Q: A lone tryptophan sits in this site on bacterial Ribonuclease 3, an enzyme that cuts double-stranded RNA. The target is: MMTLKFSNPQLLDEALTHKSFFYENRSSCLAHNERLEFLGDAVLDLCLTDCLMKRFPQKSEGQLSKIRAGLVNESQLSQLAKQLNLQEHLKLGKGEQQSGGREKSRLLASTFEAVVGAYYLDAGFEKTFLWVEELFAPFLKENLEGDELLSDYKTQLQEKVQRRFKQTPYYRVLGSEGPDHQKKFHVGVFLDNRQIAEGQGRSKKMAEQKAAQKALEKFDGSV

The starting 64-residue minibinder, our first template, is: MSEDEITVRFEVDGEEREVTFPYDPDVGLIVLMVPSKDGKRLRMVLVEFDKDNRKISRIRVSKQ

Folding the sequences together gives this model.
Amino acid sequence: MMTLKFSNPQLLDEALTHKSFFYENRSSCLAHNERLEFLGDAVLDLCLTDCLMKRFPQKSEGQLSKIRAGLVNESQLSQLAKQLNLQEHLKLGKGEQQSGGREKSRLLASTFEAVVGAYYLDAGFEKTFLWVEELFAPFLKENLEGDELLSDYKTQLQEKVQRRFKQTPYYRVLGSEGPDHQKKFHVGVFLDNRQIAEGQGRSKKMAEQKAAQKALEKFDGSV
Amino acid sequence: MSEDEITVRFEVDGEEREVTFPYDPDVGLIVLMVPSKDGKRLRMVLVEFDKDNRKISRIRVSKQ
Repeated sequence: MMTLKFSNPQLLDEALTHKSFFYENRSSCLAHNERLEFLGDAVLDLCLTDCLMKRFPQKSEGQLSKIRAGLVNESQLSQLAKQLNLQEHLKLGKGEQQSGGREKSRLLASTFEAVVGAYYLDAGFEKTFLWVEELFAPFLKENLEGDELLSDYKTQLQEKVQRRFKQTPYYRVLGSEGPDHQKKFHVGVFLDNRQIAEGQGRSKKMAEQKAAQKALEKFDGSV
Repeated sequence: MSEDEITVRFEVDGEEREVTFPYDPDVGLIVLMVPSKDGKRLRMVLVEFDKDNRKISRIRVSKQ
């Protein structure tokens, strides 16, 4: 169970206030979350960079940058926002709510960043870092298991199969399982409509790399 | 001779839950991120304190 402690509850309220709500309620609403989003974007990047530097002391700047980009993209931040159920606490104007604003990926990702910004202002970097590290731990663990070091398996398989069989492998999602915050994807790799291997991972991309790795193991030493 | 503590009681997915915190006069809001009954999501529980931070003024639980 994670716990956030705010000295100033109004910072969280501001983080949860979309500009559409602010503009419809200017007499009673003092701020919207865009300044907190701006701050939170920078704070989140710093927290993750700090964490990555500590966890992967042998990785290059380029490798760390790629990992960080995968952790902070809109899809990932929206997924975290949904895991925290932020969509139910978000204040939206009537028009935005009627257009499905509570489910918009960009809006949810922005709200998550705003909450990070609010917590940073209220509690400082150290507490914010510990919270961010805990939230991202499942995704960092996946990288520790070497999925990043294995990122070239799809390319290697494509090159090997193209040269040997003049074919191109393709990937299909076979299914997914588990709770939303621990979802596991199953992906098959195919040649000429035949499944040659299967892999799994916390993302479709990682499952594809695992499938490619298993396919390469079947071809290892083959001429 | 226990230290000052505050106990929060709330309901998540029909189950009553209880959490105890050390008293902290500087805290106006505690946000608990509690697993749902099926473990699929976290539920946000907002515990607001009155102006002297000694009594809970409101508890809000996110809905699924």

How do they meet?

A: The binder's third strand pairs with the target's N-terminal strand at M2, L4 and F6, and binder M33 reaches that tryptophan, W131. The fourth strand lies against the target's Q83 to H89 stretch. All structures and binding outcomes here are computed estimates, and none has been measured.

Q: Would I30L+L42V be a step backward for this binder?

A: No, the prediction is more like standing still. On the third strand, L30 keeps target K5 and adds T3. On the fourth, V42 keeps the backbone hydrogen bond to target Q83 and adds contact with L84. These conservative swaps are not kept.

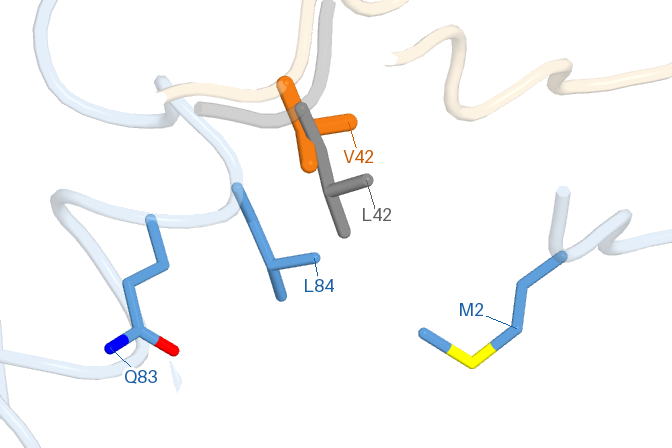
L42V near target M2, Q83 and L84, with the old side chain gray, the new one orange and target residues blue. In every panel, a dashed line is a polar contact in that particular model; some don't hold up in repeat predictions, and the text doesn't count them.

Q: Does L32I+R54K do anything to binding at all?

A: Not really, it is predicted to be neutral, so the template stands. On the third strand, I32 adds target M1 to its T3 contact, while binder V31 loses side-chain contact with target L4. Loop position 54 makes no lasting contact either way.

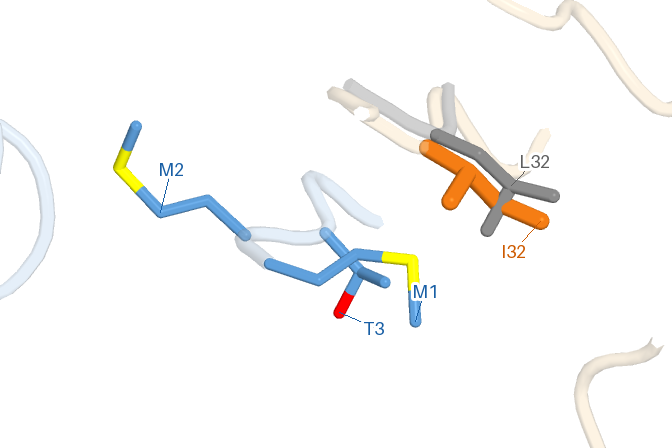
L32I beside target M1, M2 and T3.

Q: If the R41V+Q64E variant were made, would it lose its grip?

A: No, its modelled grip stays about the same, and the template remains. Valine gives up loop residue R41's hydrogen bond to the target's K82 backbone and only grazes Q83. At the binder's tail, E64 loses a faint contact with target E88. Neither interaction seems essential.

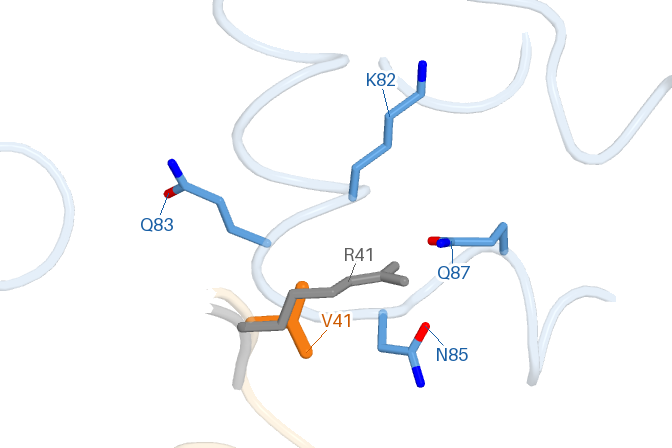
R41V with target K82, Q83, N85 and Q87.

Q: Does I30G+M33K strengthen binding?

A: No, predicted binding gets weaker, and the pair is dropped. No reliable bound arrangement emerges. In the template, I30 rests against target K5, and M33 nestles among M2, L4, L84 and W131. Lysine would put a charge in that greasy pocket, and glycine could loosen the strand, so either might be responsible.

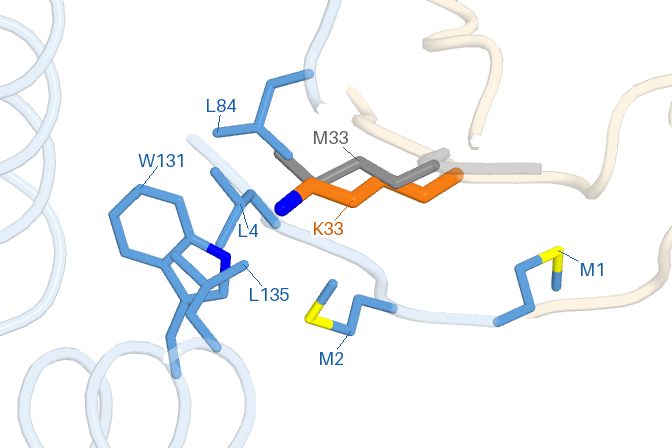
M33K, laid onto the earlier design's pose, among target M1, M2, L4, L84, W131 and L135.

Q: Is D26K expected to keep, gain or lose binding?

A: It is likely to keep it, and the template is unchanged. This loop residue bonds to target S7 through its backbone before and after, which may be why reversing its charge matters little.

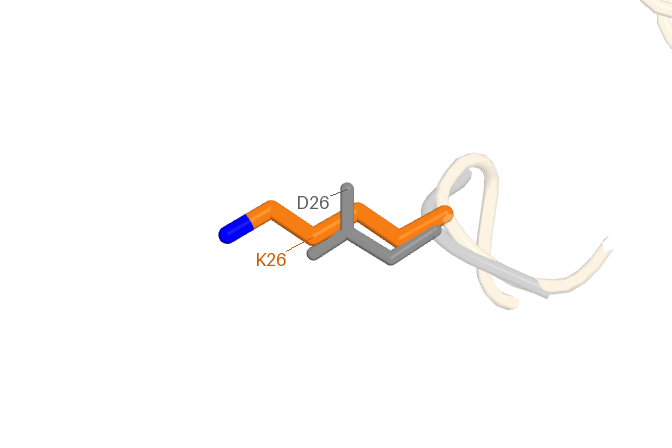
D26K, with no target residue close enough to be drawn.

Q: Would I30V+R43E set the binder back?

A: No, it is predicted to hold level, and we keep the template. The smaller V30 only brushes target T3, L4 and K5. On the fourth strand, E43 hydrogen-bonds to target N85, which arginine merely skimmed, but binder S62 stops resting against N85. Gains and losses may cancel.

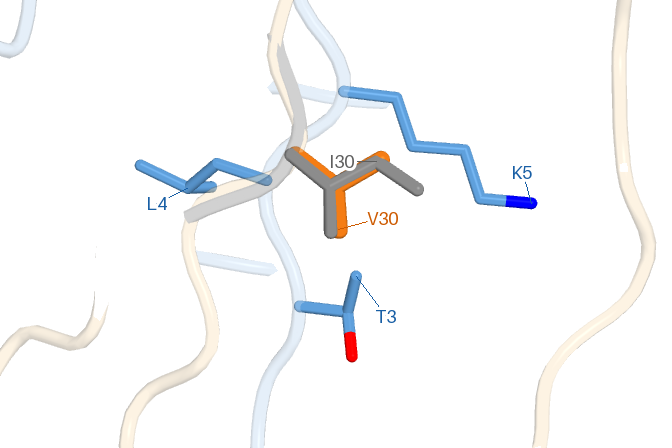
I30V alongside target T3, L4 and K5.

Q: Does M44L affect binding at all?

A: Not appreciably in the prediction, so it is set aside. On the fourth strand, methionine touches target L86 and H89, whereas leucine leans on L84. One nonpolar contact apparently substitutes for another.

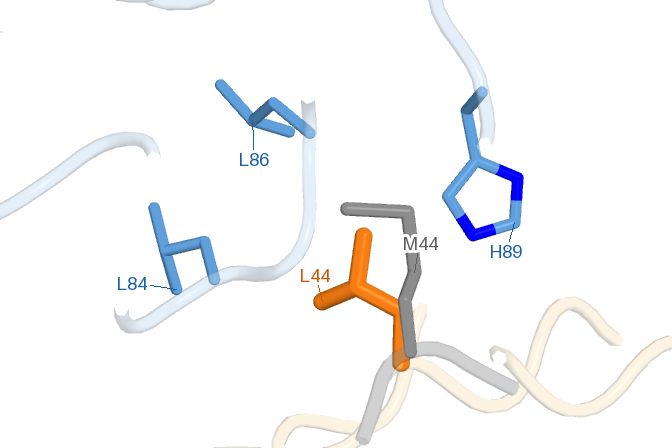
M44L near target L84, L86 and H89.

Q: Would L32I alone loosen the grip?

A: No, the computed grip is about the same, and the template stays. Again I32 adds target M1 to T3 while binder V31 slips off the side chain of target L4, which looks like an even trade.

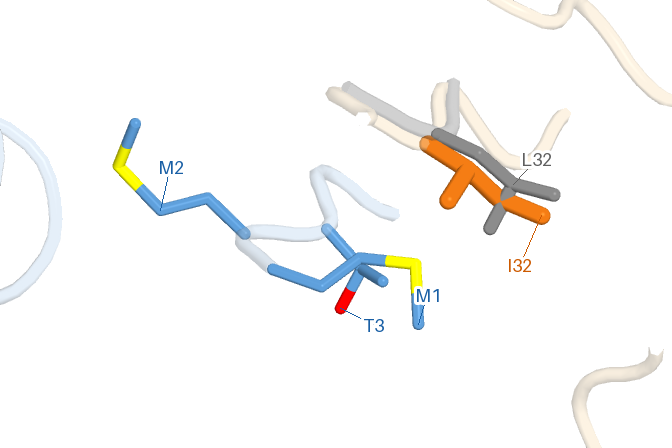
L32I next to target M1, M2 and T3.

Q: Does L46A+K63Y make binding stronger?

A: No, it is predicted to weaken, so both changes are discarded. The variant finds no dependable placement on the target. In the template, fourth-strand L46 lightly touches target L12 and H89, and loop residue K63 bonds through its backbone to N85 and E88. Alanine might leave a gap, or tyrosine might crowd the tail; this step cannot separate them.

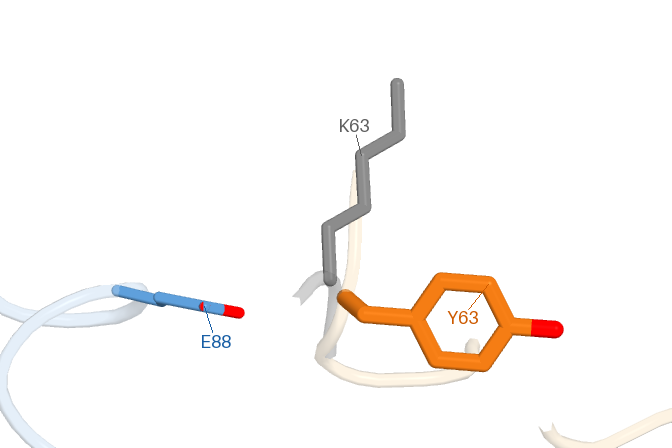
K63Y near target E88.

Q: Should N53K keep, gain or lose binding?

A: It is predicted to gain, and it becomes the template. Asparagine in this loop has no stable target contact, while lysine hydrogen-bonds to the backbone of target S7. Its longer reach plausibly explains the gain.

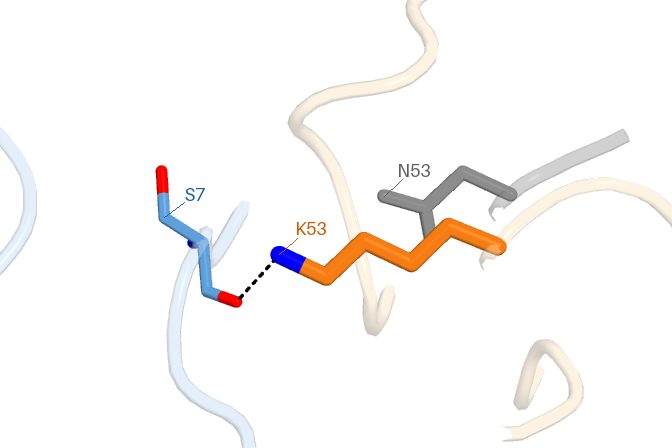
N53K with target S7.

Q: Would G28Y+L42Y be a step backward?

A: No, it is a large predicted step forward, and both changes join the template. On the third strand, Y28 keeps glycine's backbone pairing with target F6 and adds a ring against S7 and P9. Where L42 touched target L84, Y42 covers M2, Q83 and L84 and bonds to the Q83 backbone. Binder M44 also gains L84, although V31 loses side-chain contact with L4 and K53 loses its S7 bond. The rings probably bury more surface, but neither can be credited alone.

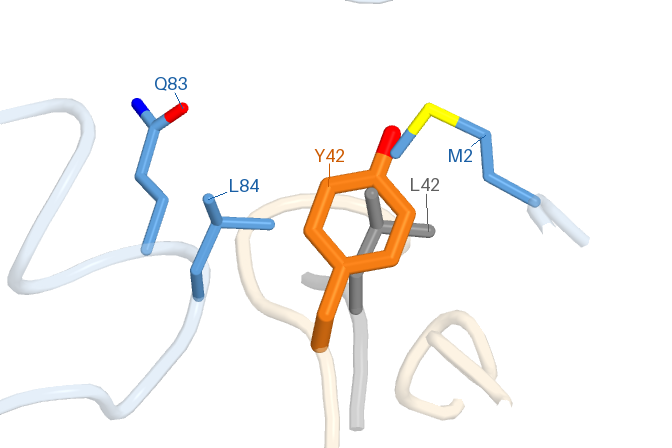
L42Y among target M2, Q83 and L84.

Q: Does L32F+K63G do anything to binding?

A: Not much, by the prediction, so the template holds. F32 touches target M1 and T3 just as leucine does, and the backbone bond at position 63 moves from target N85 to E88. Binder Y42 and L46 lose side-chain contact with Q83 and H89, respectively, at little apparent cost.

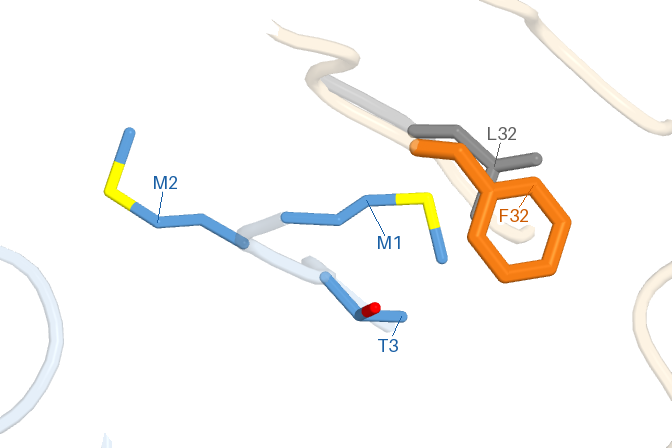
L32F beside target M1, M2 and T3.

Q: Would the K40R+K63R variant lose its grip?

A: No, its expected grip is similar, and it is not adopted. Both loop changes preserve positive charge. Position 40 still only grazes target Q83, position 63 shifts its backbone bond from N85 to E88, and binder Y42's ring loses Q83.

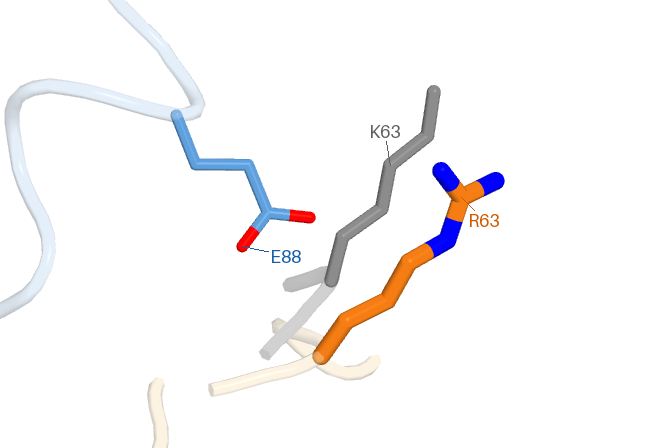
K63R near target E88.

Q: Does M44Q strengthen binding?

A: No, modelled binding gets weaker, so methionine stays. It lies against target L84, L86 and H89. Glutamine still touches H89 and hydrogen-bonds to it and to the L84 backbone, but gives up nonpolar contact with both leucines. Binder L46 and S62 also lose H89, and S62 loses its bond to N85. Since leucine is tolerated here, the likely problem is a polar group in a hydrophobic spot.

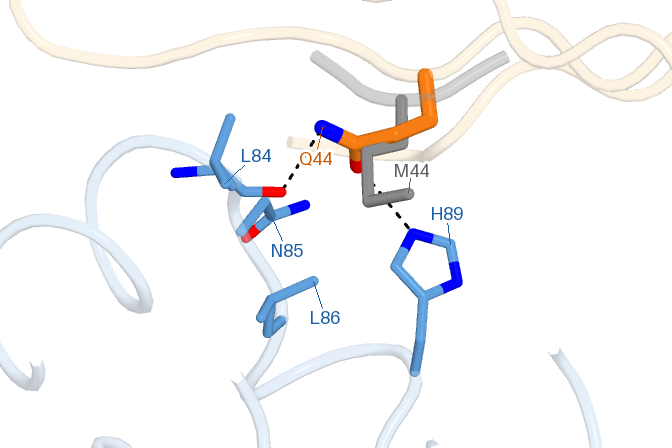
M44Q with target L84, N85, L86 and H89.

Q: Is M44L+L46F expected to keep, gain or lose binding?

A: It is expected to gain, and it becomes the template. L44 keeps target L84 but releases L86 and H89, while F46 rests against H89 as leucine did. The contacts alone do not explain the gain. M44L was neutral on an earlier template, hinting that the aromatic ring helps, but L46F is never tried alone.

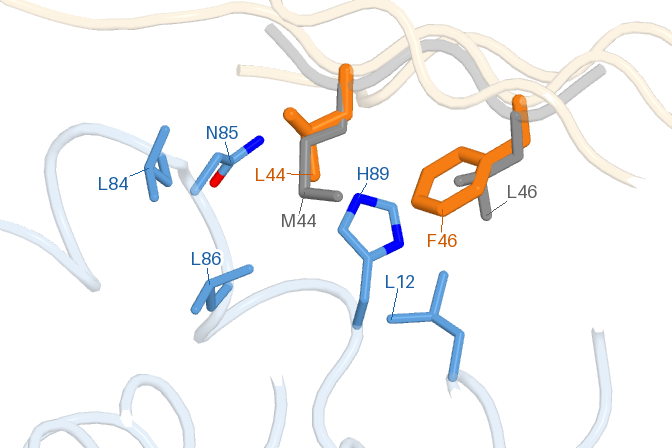
M44L+L46F with target L12, L84, N85, L86 and H89.

Q: Which design is best overall?

A: That last one, with G28Y+L42Y+M44L+L46F+N53K. It is predicted to bind far better than the start, with a confidently modelled interface. Its sequence is: MSEDEITVRFEVDGEEREVTFPYDPDVYLIVLMVPSKDGKRYRLVFVEFDKDKRKISRIRVSKQ

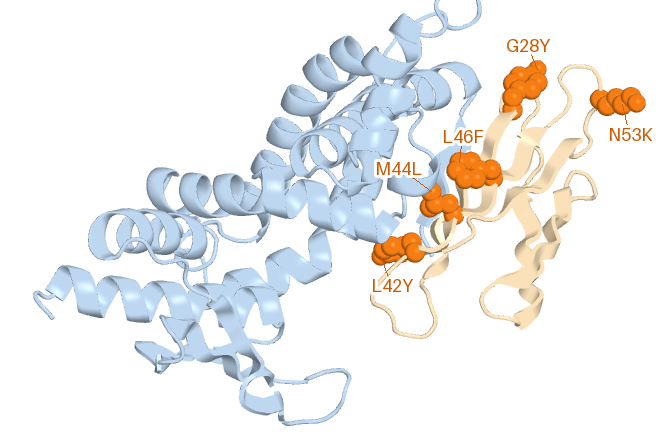
The final complex, with the target pale blue, the binder pale orange and side chains that differ from the start as orange spheres.

Q: What does this target want from a binder?

A: The predictions favor backbone pairing from binder positions 28, 29, 31 and 33 to target F6, L4 and M2, surrounded by nonpolar side chains. L29 covers target F6, P9 and L12, and M33 fills the pocket at W131. They favor tyrosines together at 28 and 42, and a hydrophobic residue at 44 against target L84, best as leucine paired with F46 against H89. Lysine at 53 helps when introduced, though its bond does not persist.

Positions 26, 32, 40, 41, 43, 54 and 64 tolerate the changes tried. The predictions argue against polar glutamine at 44, despite its hydrogen bonds, and against I30G+M33K and L46A+K63Y, each of which strips a hydrophobic side chain from the binding strands.